The target is secondary thiamine-phosphate synthase enzyme from Bacillales.

Target sequence: MASAYTDIQHGLLDITGLVEKDVEQANVNSGIGCVYCPHTTAAITVYSGIDPLGPLDFNDTLKILVPTRADFHHQCDPPSDAAGHIKSSLNGPSMTFIIEDGKLVLGSSQNIYFFEFDGPRDRQFYIQIAGV

Starting nanobody binder, numbered sequentially along the chain: QVQLQESGGGLVQAGGSLRLSCAASGITLSDYSVAWYRQTPGKQRERIAIIYDAGTIRYVDSVKGRFTISRDDAKNTMYLQMNSLIPEDTAVYYCNLHPLSTSGYLNFWGRGTQVTVSS

Co-folded model of the target and the binder:
Amino acid sequence: MASAYTDIQHGLLDITGLVEKDVEQANVNSGIGCVYCPHTTAAITVYSGIDPLGPLDFNDTLKILVPTRADFHHQCDPPSDAAGHIKSSLNGPSMTFIIEDGKLVLGSSQNIYFFEFDGPRDRQFYIQIAGV
Amino acid sequence: QVQLQESGGGLVQAGGSLRLSCAASGITLSDYSVAWYRQTPGKQRERIAIIYDAGTIRYVDSVKGRFTISRDDAKNTMYLQMNSLIPEDTAVYYCNLHPLSTSGYLNFWGRGTQVTVSS
Repeated sequence: MASAYTDIQHGLLDITGLVEKDVEQANVNSGIGCVYCPHTTAAITVYSGIDPLGPLDFNDTLKILVPTRADFHHQCDPPSDAAGHIKSSLNGPSMTFIIEDGKLVLGSSQNIYFFEFDGPRDRQFYIQIAGV
Repeated sequence: QVQLQESGGGLVQAGGSLRLSCAASGITLSDYSVAWYRQTPGKQRERIAIIYDAGTIRYVDSVKGRFTISRDDAKNTMYLQMNSLIPEDTAVYYCNLHPLSTSGYLNFWGRGTQVTVSS
């Protein structure tokens, strides 16, 4: 189990290095793994990291696609929580990855992000690895 | 004022070596993931090496085993050791600070340094 403090209400945190470190420490030559977010107002996603500002486009666009609204059926919490649920479900709670030659397999442009929709918060996520 | 300044480029014959430096001022490199990019005319910039903030290192296949990225936190400087150079390595090389999150961090680029590898 890993922890992160998300210092923003809505944004991406680059966790690529943390995942790579766990893969290195697992000492698994060939296998699979999963990054899992157990929160309903955050998600795990893969996005292009080649342009370092590119994730801002994703962040801004998702706010437009799922705006915070006062008229959600979910009324137990503030509207930003309800919007966060939808964004979490659209992105998904996890990503699966491959391990080859003891290393995380990523394409040259891929980075792994923890996507916060209703921060700032202390968040937890899981990285589980299984050898084959 | 944040500034990144690349140095160490130049003309080198194939098979030779160069060491690029990226000196930072106005910012602390150890707070960031740090990367080297290169660009040839008419092509998009390619990220060829990165040190993530957690300390792990990744290279593209075309430079793996020949190039080594490193940093010296005491000098606030990042390096790229380039060995076994080939003409295809001819490019402008840029250093970049990768933001850790979208929370208001700026994207900082150096001005670039030319590397030319003659056959």

Every structure and effect described here comes from a computer prediction of the interface, not from measurement.

## Variant 1: Y52K

Q: The binder's Tyr52, in CDR2, rests against target Thr16, Gly17 and Glu20. Which label fits Y52K: beneficial, detrimental or neutral?

A: Strongly detrimental, in the prediction. No reliable binding arrangement emerges, perhaps because a flexible, charged lysine cannot replace a flat ring. The starting design remains the parent sequence.

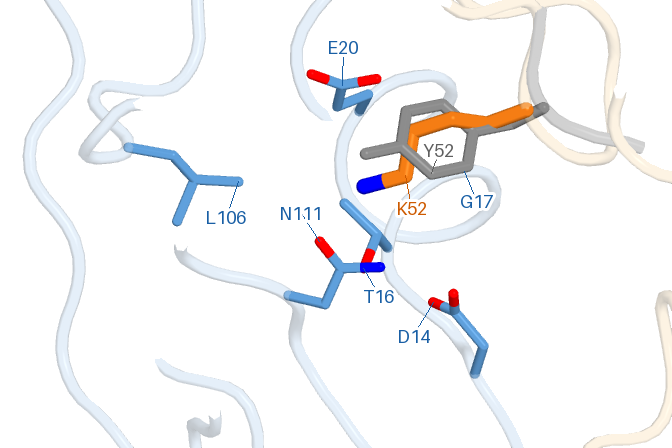
Y52K overlaid on the earlier pose, with the old side chain gray, the new one orange, and target residues including Thr16, Gly17 and Glu20 blue. Only one of the repeated predictions is pictured each time, with dashes for its possible hydrogen bonds; the description keeps to bonds found in a majority of the models.

## Variant 2: L100I

Q: In the binder's CDR3, Leu100 forms a backbone-to-backbone hydrogen bond with target Asp14. Would L100I help or hurt the interaction?

A: It is predicted to help, and joins the parent sequence. Isoleucine keeps the same bond, so the contacts do not explain the gain.

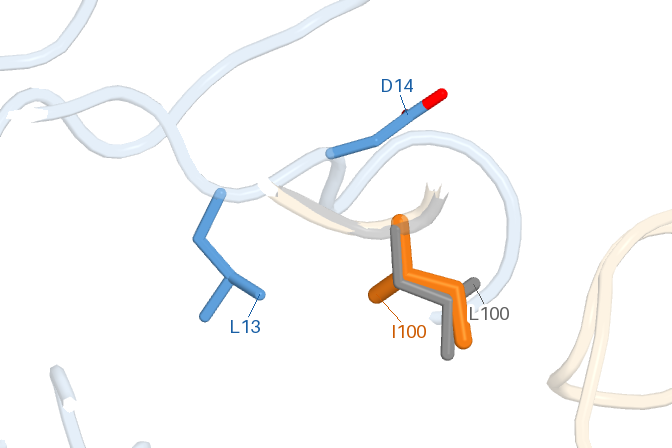
L100I beside target Leu13 and Asp14.

## Variant 3: A54T and L106S

Q: The binder's Ala54 (CDR2) touches target Gly17 and Leu18, while its own Leu106 (CDR3) has no lasting contact. Can the A54T/L106S variant out-bind the parent sequence?

A: Yes, as modelled, and both replacements are kept. Thr54 adds a hydrogen bond to the target's Gly17 backbone and reaches Lys21, while Ser106 stays unengaged. Threonine's hydroxyl may outweigh contacts lost at binder Thr56 and Ser101, though either replacement could contribute.

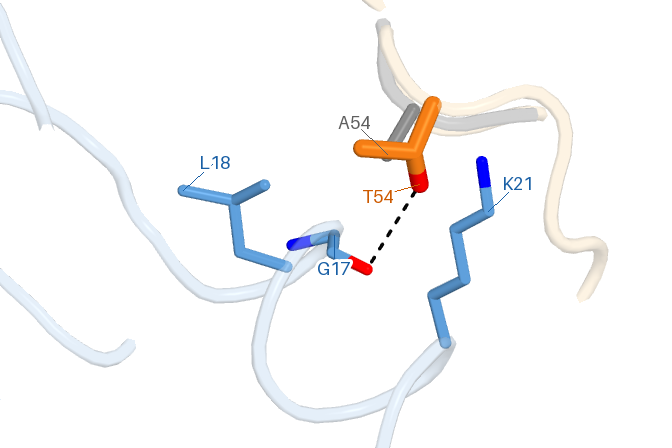
A54T beside target Gly17, Leu18 and Lys21.

## Variant 4: S101T and S106E

Q: In CDR3, Ser101 hydrogen-bonds to target Asp7, and binder Ser106 has no steady partner. Is S101T with S106E beneficial, detrimental or neutral?

A: Neutral, by prediction, so neither is kept. Thr101 only grazes target Asp7, Leu12 and Leu13, and binder Glu106 brushes target Leu53. The lost hydrogen bond may matter little.

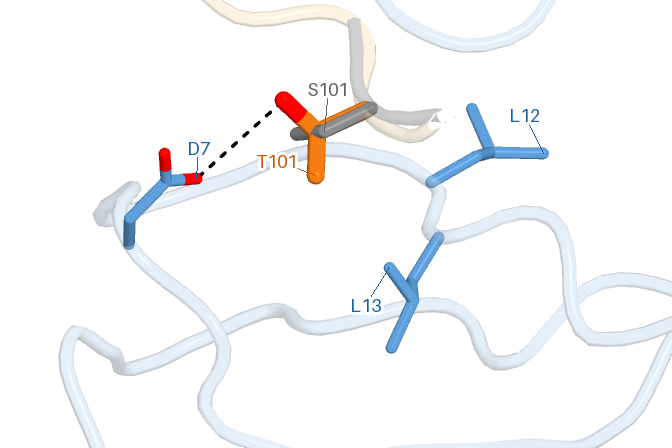
S101T near target Asp7, Leu12 and Leu13.

## Variant 5: Y52G and Y105Q

Q: Binder Tyr52 covers target Thr16, Gly17 and Glu20, while Tyr105 in CDR3 meets target Leu53 and Leu56. Would Y52G with Y105Q help or hurt?

A: They hurt predicted binding badly and are dropped. The binder can no longer be placed with confidence. Removing two rings probably strips away too much packing surface, but their shares cannot be separated.

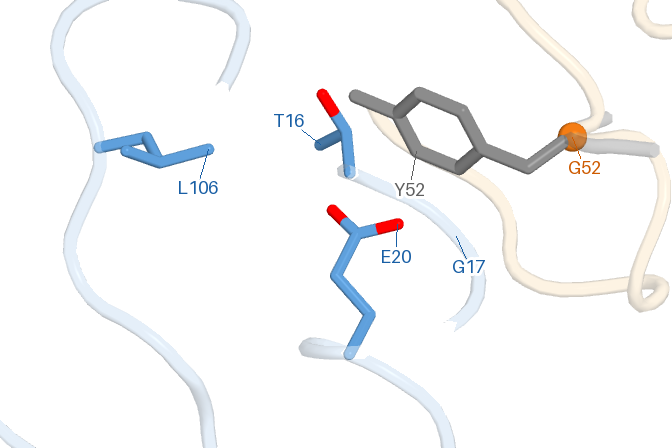
Y52G near target Thr16, Gly17 and Glu20.

## Variant 6: R58Q and Y105E

Q: Arg58 in CDR2 forms a salt bridge with the target's Glu20, hydrogen-bonds to its Leu104 backbone and leans on its Leu106. Binder Tyr105 touches target Leu53 and Leu56. Can R58Q with Y105E out-bind the parent sequence?

A: No, the pair falls short in the prediction and is discarded. Gln58 only skims target Glu20 and Leu106, and binder Glu105 retains just target Leu56. Binder Thr56 regains a hydrogen bond to target Glu20, apparently too little compensation.

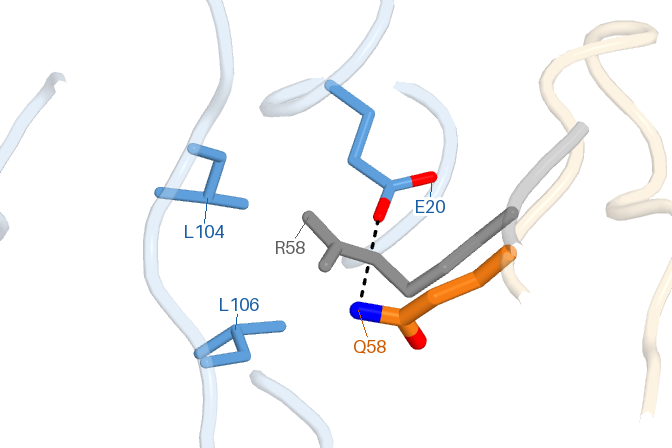
R58Q with target Glu20, Leu104 and Leu106.

## Variant 7: S103F

Q: Ser103 in CDR3 hydrogen-bonds to the target's Asp7 and touches its Ile8. Is S103F beneficial, detrimental or neutral?

A: Detrimental, as computed, so serine stays. Phenylalanine lies against both residues without the hydrogen bond. A bulky nonpolar ring may be a poor neighbour for the charged aspartate.

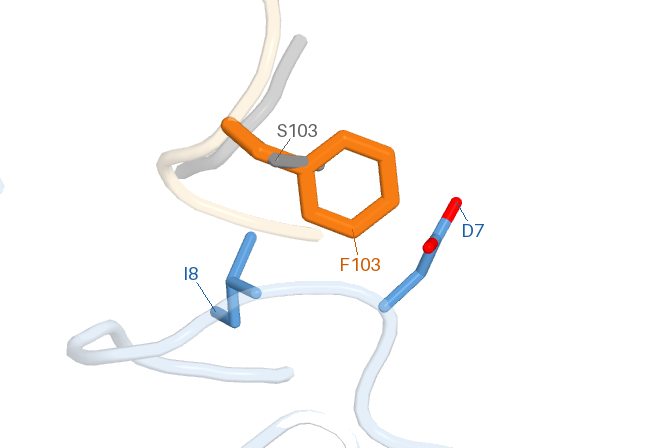
S103F beside target Asp7 and Ile8.

## Variant 8: R58N

Q: Binder Arg58 engages target Glu20, Leu104 and Leu106. Would R58N help or hurt?

A: It hurts predicted binding, and arginine stays. Asparagine makes only a hydrogen bond to target Glu20, suggesting that the site favors arginine's charge and reach.

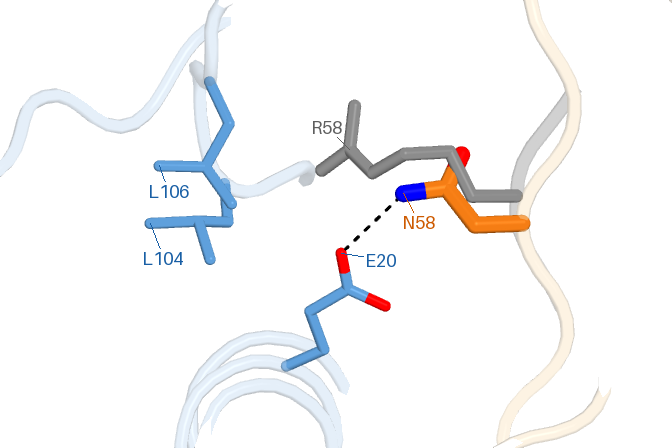
R58N with target Glu20, Leu104 and Leu106.

## Variant 9: Y52F

Q: Binder Tyr52 lies over target Thr16, Gly17 and Glu20. Can Y52F, which removes its hydroxyl, out-bind the parent sequence?

A: No, it is a predicted tie, and tyrosine stays. Phenylalanine covers the same residues, so the ring seems to matter more than the hydroxyl.

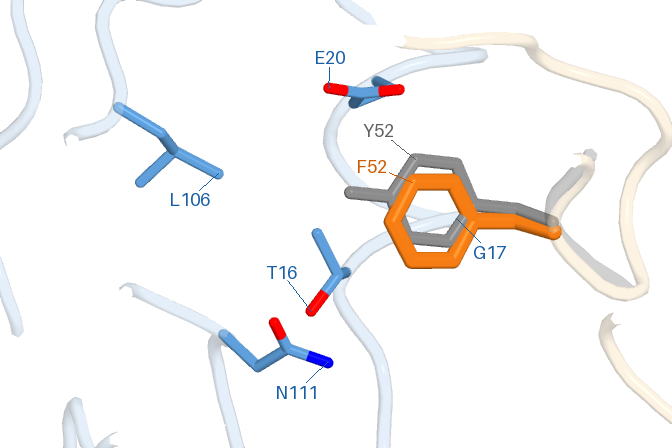
Y52F near target Thr16, Gly17 and Glu20.

## Variant 10: N107S

Q: Asn107 in CDR3 sits against target Leu53. Which label suits N107S: beneficial, detrimental or neutral?

A: Neutral, as modelled, and it is not adopted. Serine touches target Pro52 and Leu53, so either small polar side chain appears adequate.

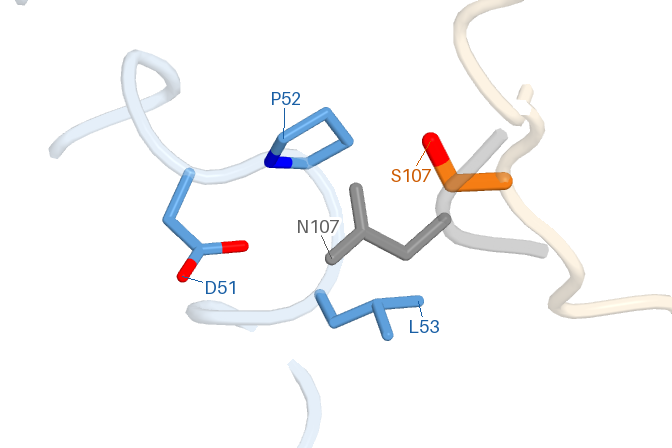
N107S beside target Asp51, Pro52 and Leu53.

## Variant 11: T54G

Q: Binder Thr54 touches target Gly17, Leu18 and Lys21, hydrogen-bonding to the Gly17 backbone. Would T54G help or hurt?

A: It is expected to hurt, so threonine stays. Glycine holds no stable contact, and binder Tyr52 loses touch with target Glu20. This single replacement suggests that threonine's side chain helps seat CDR2 on the target helix.

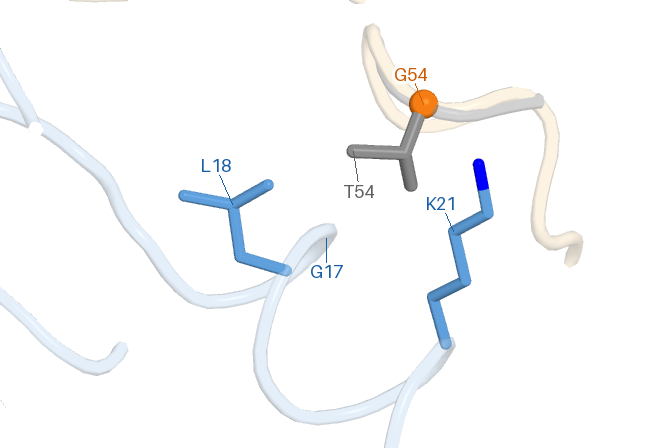
T54G near target Gly17, Leu18 and Lys21.

## Variant 12: Y52W

Q: Binder Tyr52 still meets target Thr16, Gly17 and Glu20. Can the Y52W variant out-bind the parent sequence?

A: Yes, it is predicted to, and it becomes the parent sequence. Tryptophan keeps those contacts, reaches target Asn111 and hydrogen-bonds to Glu20. Its broader ring and indole NH plausibly explain the gain, although binder Thr56 lets go of target Lys21.

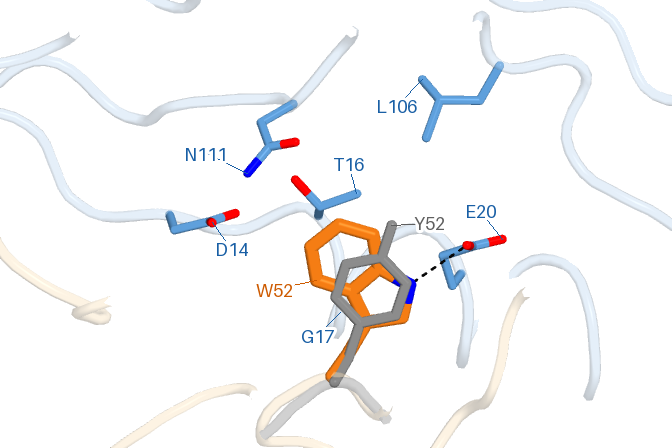
Y52W with target Thr16, Gly17, Glu20 and Asn111.

## Variant 13: T56S

Q: Thr56 in CDR2 rests on target Glu20. Is T56S beneficial, detrimental or neutral?

A: Neutral in the prediction, leaving the parent sequence unchanged. Serine hydrogen-bonds to target Glu24 instead, one helical turn along, in what looks like an even trade.

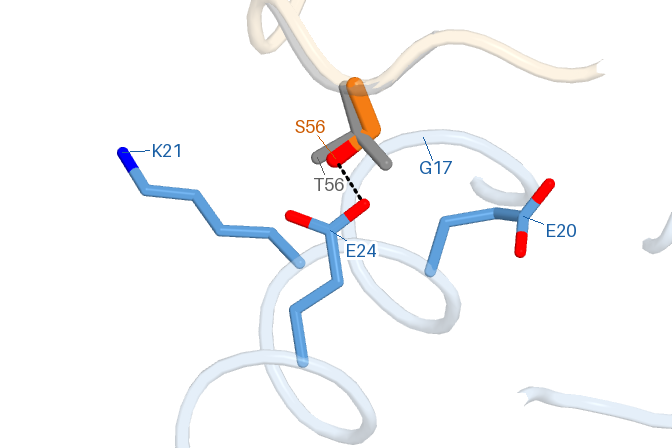
T56S near target Glu20, Lys21 and Glu24.

## Variant 14: R58N alongside Trp52

Q: With Trp52 now in the binder, Arg58 still engages target Glu20, Leu104 and Leu106. Would R58N help or hurt here?

A: It again hurts modelled binding and is dropped. Asn58 makes only a hydrogen bond to target Glu20, while Trp52 loses its own. New hydrogen bonds from binder His98 to target Asp14 and Asn111 apparently cannot replace arginine's salt bridge and reach.

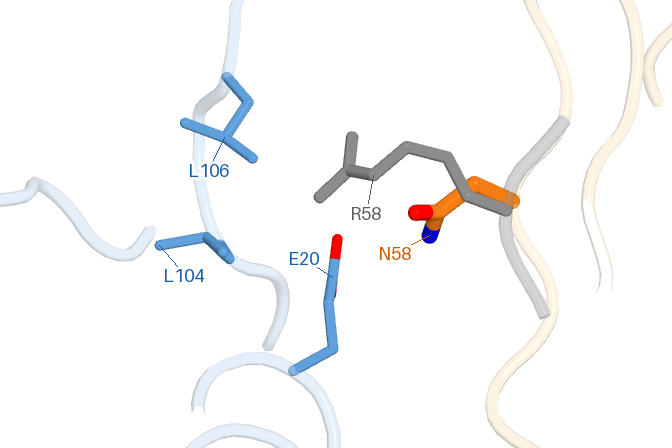
R58N beside target Glu20, Leu104 and Leu106.

## Variant 15: H98D and T102E

Q: In CDR3, His98 touches target Pro52. Binder Thr102 hydrogen-bonds to the target's Leu12 backbone and nestles against its Leu12, Pro55 and Leu56. Can H98D with T102E out-bind the parent sequence?

A: No, the pair is predicted to fall far short, and neither is kept. No trustworthy complex emerges. Two negative charges may be costly against these nonpolar residues, though neither replacement can be singled out.

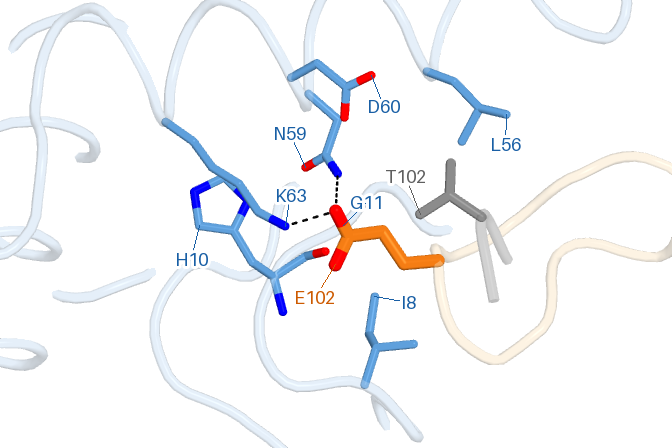
T102E with target residues including Ile8, Gly11, Leu56 and Asp60.

## Variant 16: P99M and S103N

Q: Pro99 in CDR3 lightly brushes target Asp14 and Pro52, while binder Ser103 hydrogen-bonds to the target's Asp7 and touches its Ile8. Is P99M with S103N beneficial, detrimental or neutral?

A: Beneficial, as computed, and both enter the parent sequence. Yet neither new residue holds a steady contact, and binder Ser101 and Thr102 lose their hydrogen bonds to the target. Binder Thr56, Ile100 and Thr102 gain packing against target Lys21, Asp14 and Leu13, respectively. The loop may resettle, but the contacts do not clearly explain the gain.

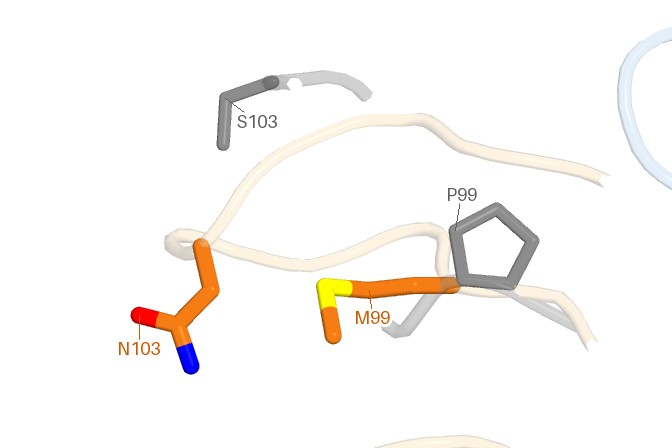
P99M and S103N, with the old binder overlaid on the new pose.

## Variant 17: D53E and T54F

Q: Asp53 in CDR2 grazes target Gly17. Binder Thr54 touches target Gly17 and Leu18 and hydrogen-bonds to the Gly17 backbone. Would D53E with T54F help or hurt?

A: They hurt severely in the prediction and are discarded. Glu53 finds no steady partner, Phe54 keeps the packing without the hydrogen bond, and binder Trp52 loses target Asn111. Added bulk may unseat CDR2, though either replacement could be responsible.

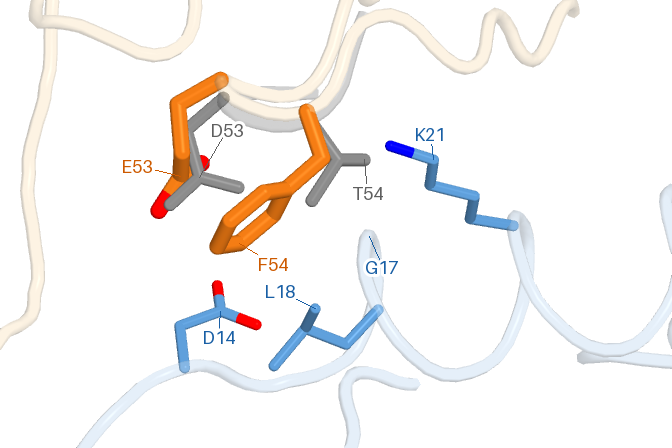
D53E and T54F near target Asp14, Gly17, Leu18 and Lys21.

## Variant 18: W52Y

Q: Binder Trp52 covers target Thr16, Gly17, Glu20 and Asn111, hydrogen-bonding to Glu20. Can the W52Y variant out-bind the parent sequence?

A: No, its predicted binding falls far short, so tryptophan stays. Tyrosine loses the Asn111 contact and the Glu20 bond, and binder Tyr37 stops packing against target Ile50. The larger ring seems even more valuable in this background.

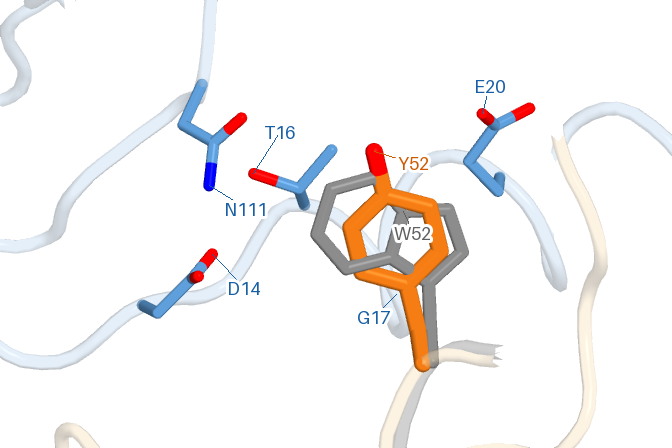
W52Y with target Thr16, Gly17, Glu20 and Asn111.

## What the target asks of a binder

The best design carries Y52W, A54T, P99M, L100I, S103N and L106S. It is predicted to bind far better than the start, with a confidently modelled interface.

Final sequence: QVQLQESGGGLVQAGGSLRLSCAASGITLSDYSVAWYRQTPGKQRERIAIIWDTGTIRYVDSVKGRFTISRDDAKNTMYLQMNSLIPEDTAVYYCNLHMISTNGYSNFWGRGTQVTVSS

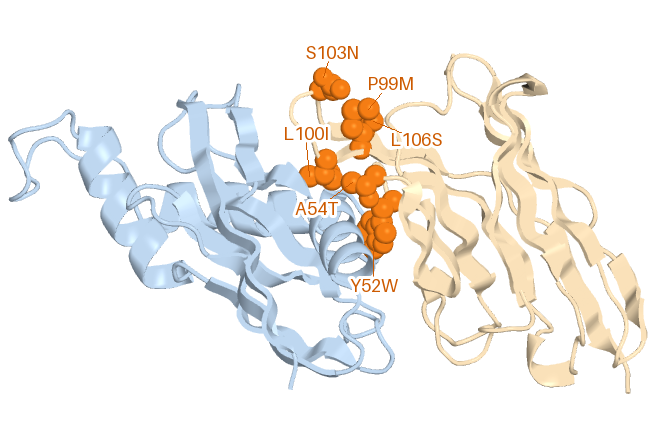
The final complex, with the target pale blue, the binder pale orange and side chains that differ from the start as orange spheres.

The predictions favor a CDR2 fitted to the target helix around Gly17 and Glu20. Binder position 52 wants an aromatic ring, preferably tryptophan. Position 54 suits threonine, which is compact and can hydrogen-bond to the helix backbone. Position 58 favors arginine, long enough to pair with target Glu20 while reaching the Leu104 backbone.

In CDR3, the predictions prefer isoleucine to leucine at 100, where it ends up against target Leu13, Asp14 and Tyr113. Binder Thr102 and Tyr105 cover nearby target leucines. Framework Tyr37 and Arg47, never varied, hydrogen-bond to the backbone of target Ile50 and Gly49, respectively. Binder positions 56 and 107 tolerate serine.

The predictions disfavor lysine at 52, glycine at 54, a short neutral amide at 58 and phenylalanine at 103. Judged only as pairs, acids at 98 and 102, larger residues at 53 and 54, and removal of the rings at 52 and 105 are also best avoided.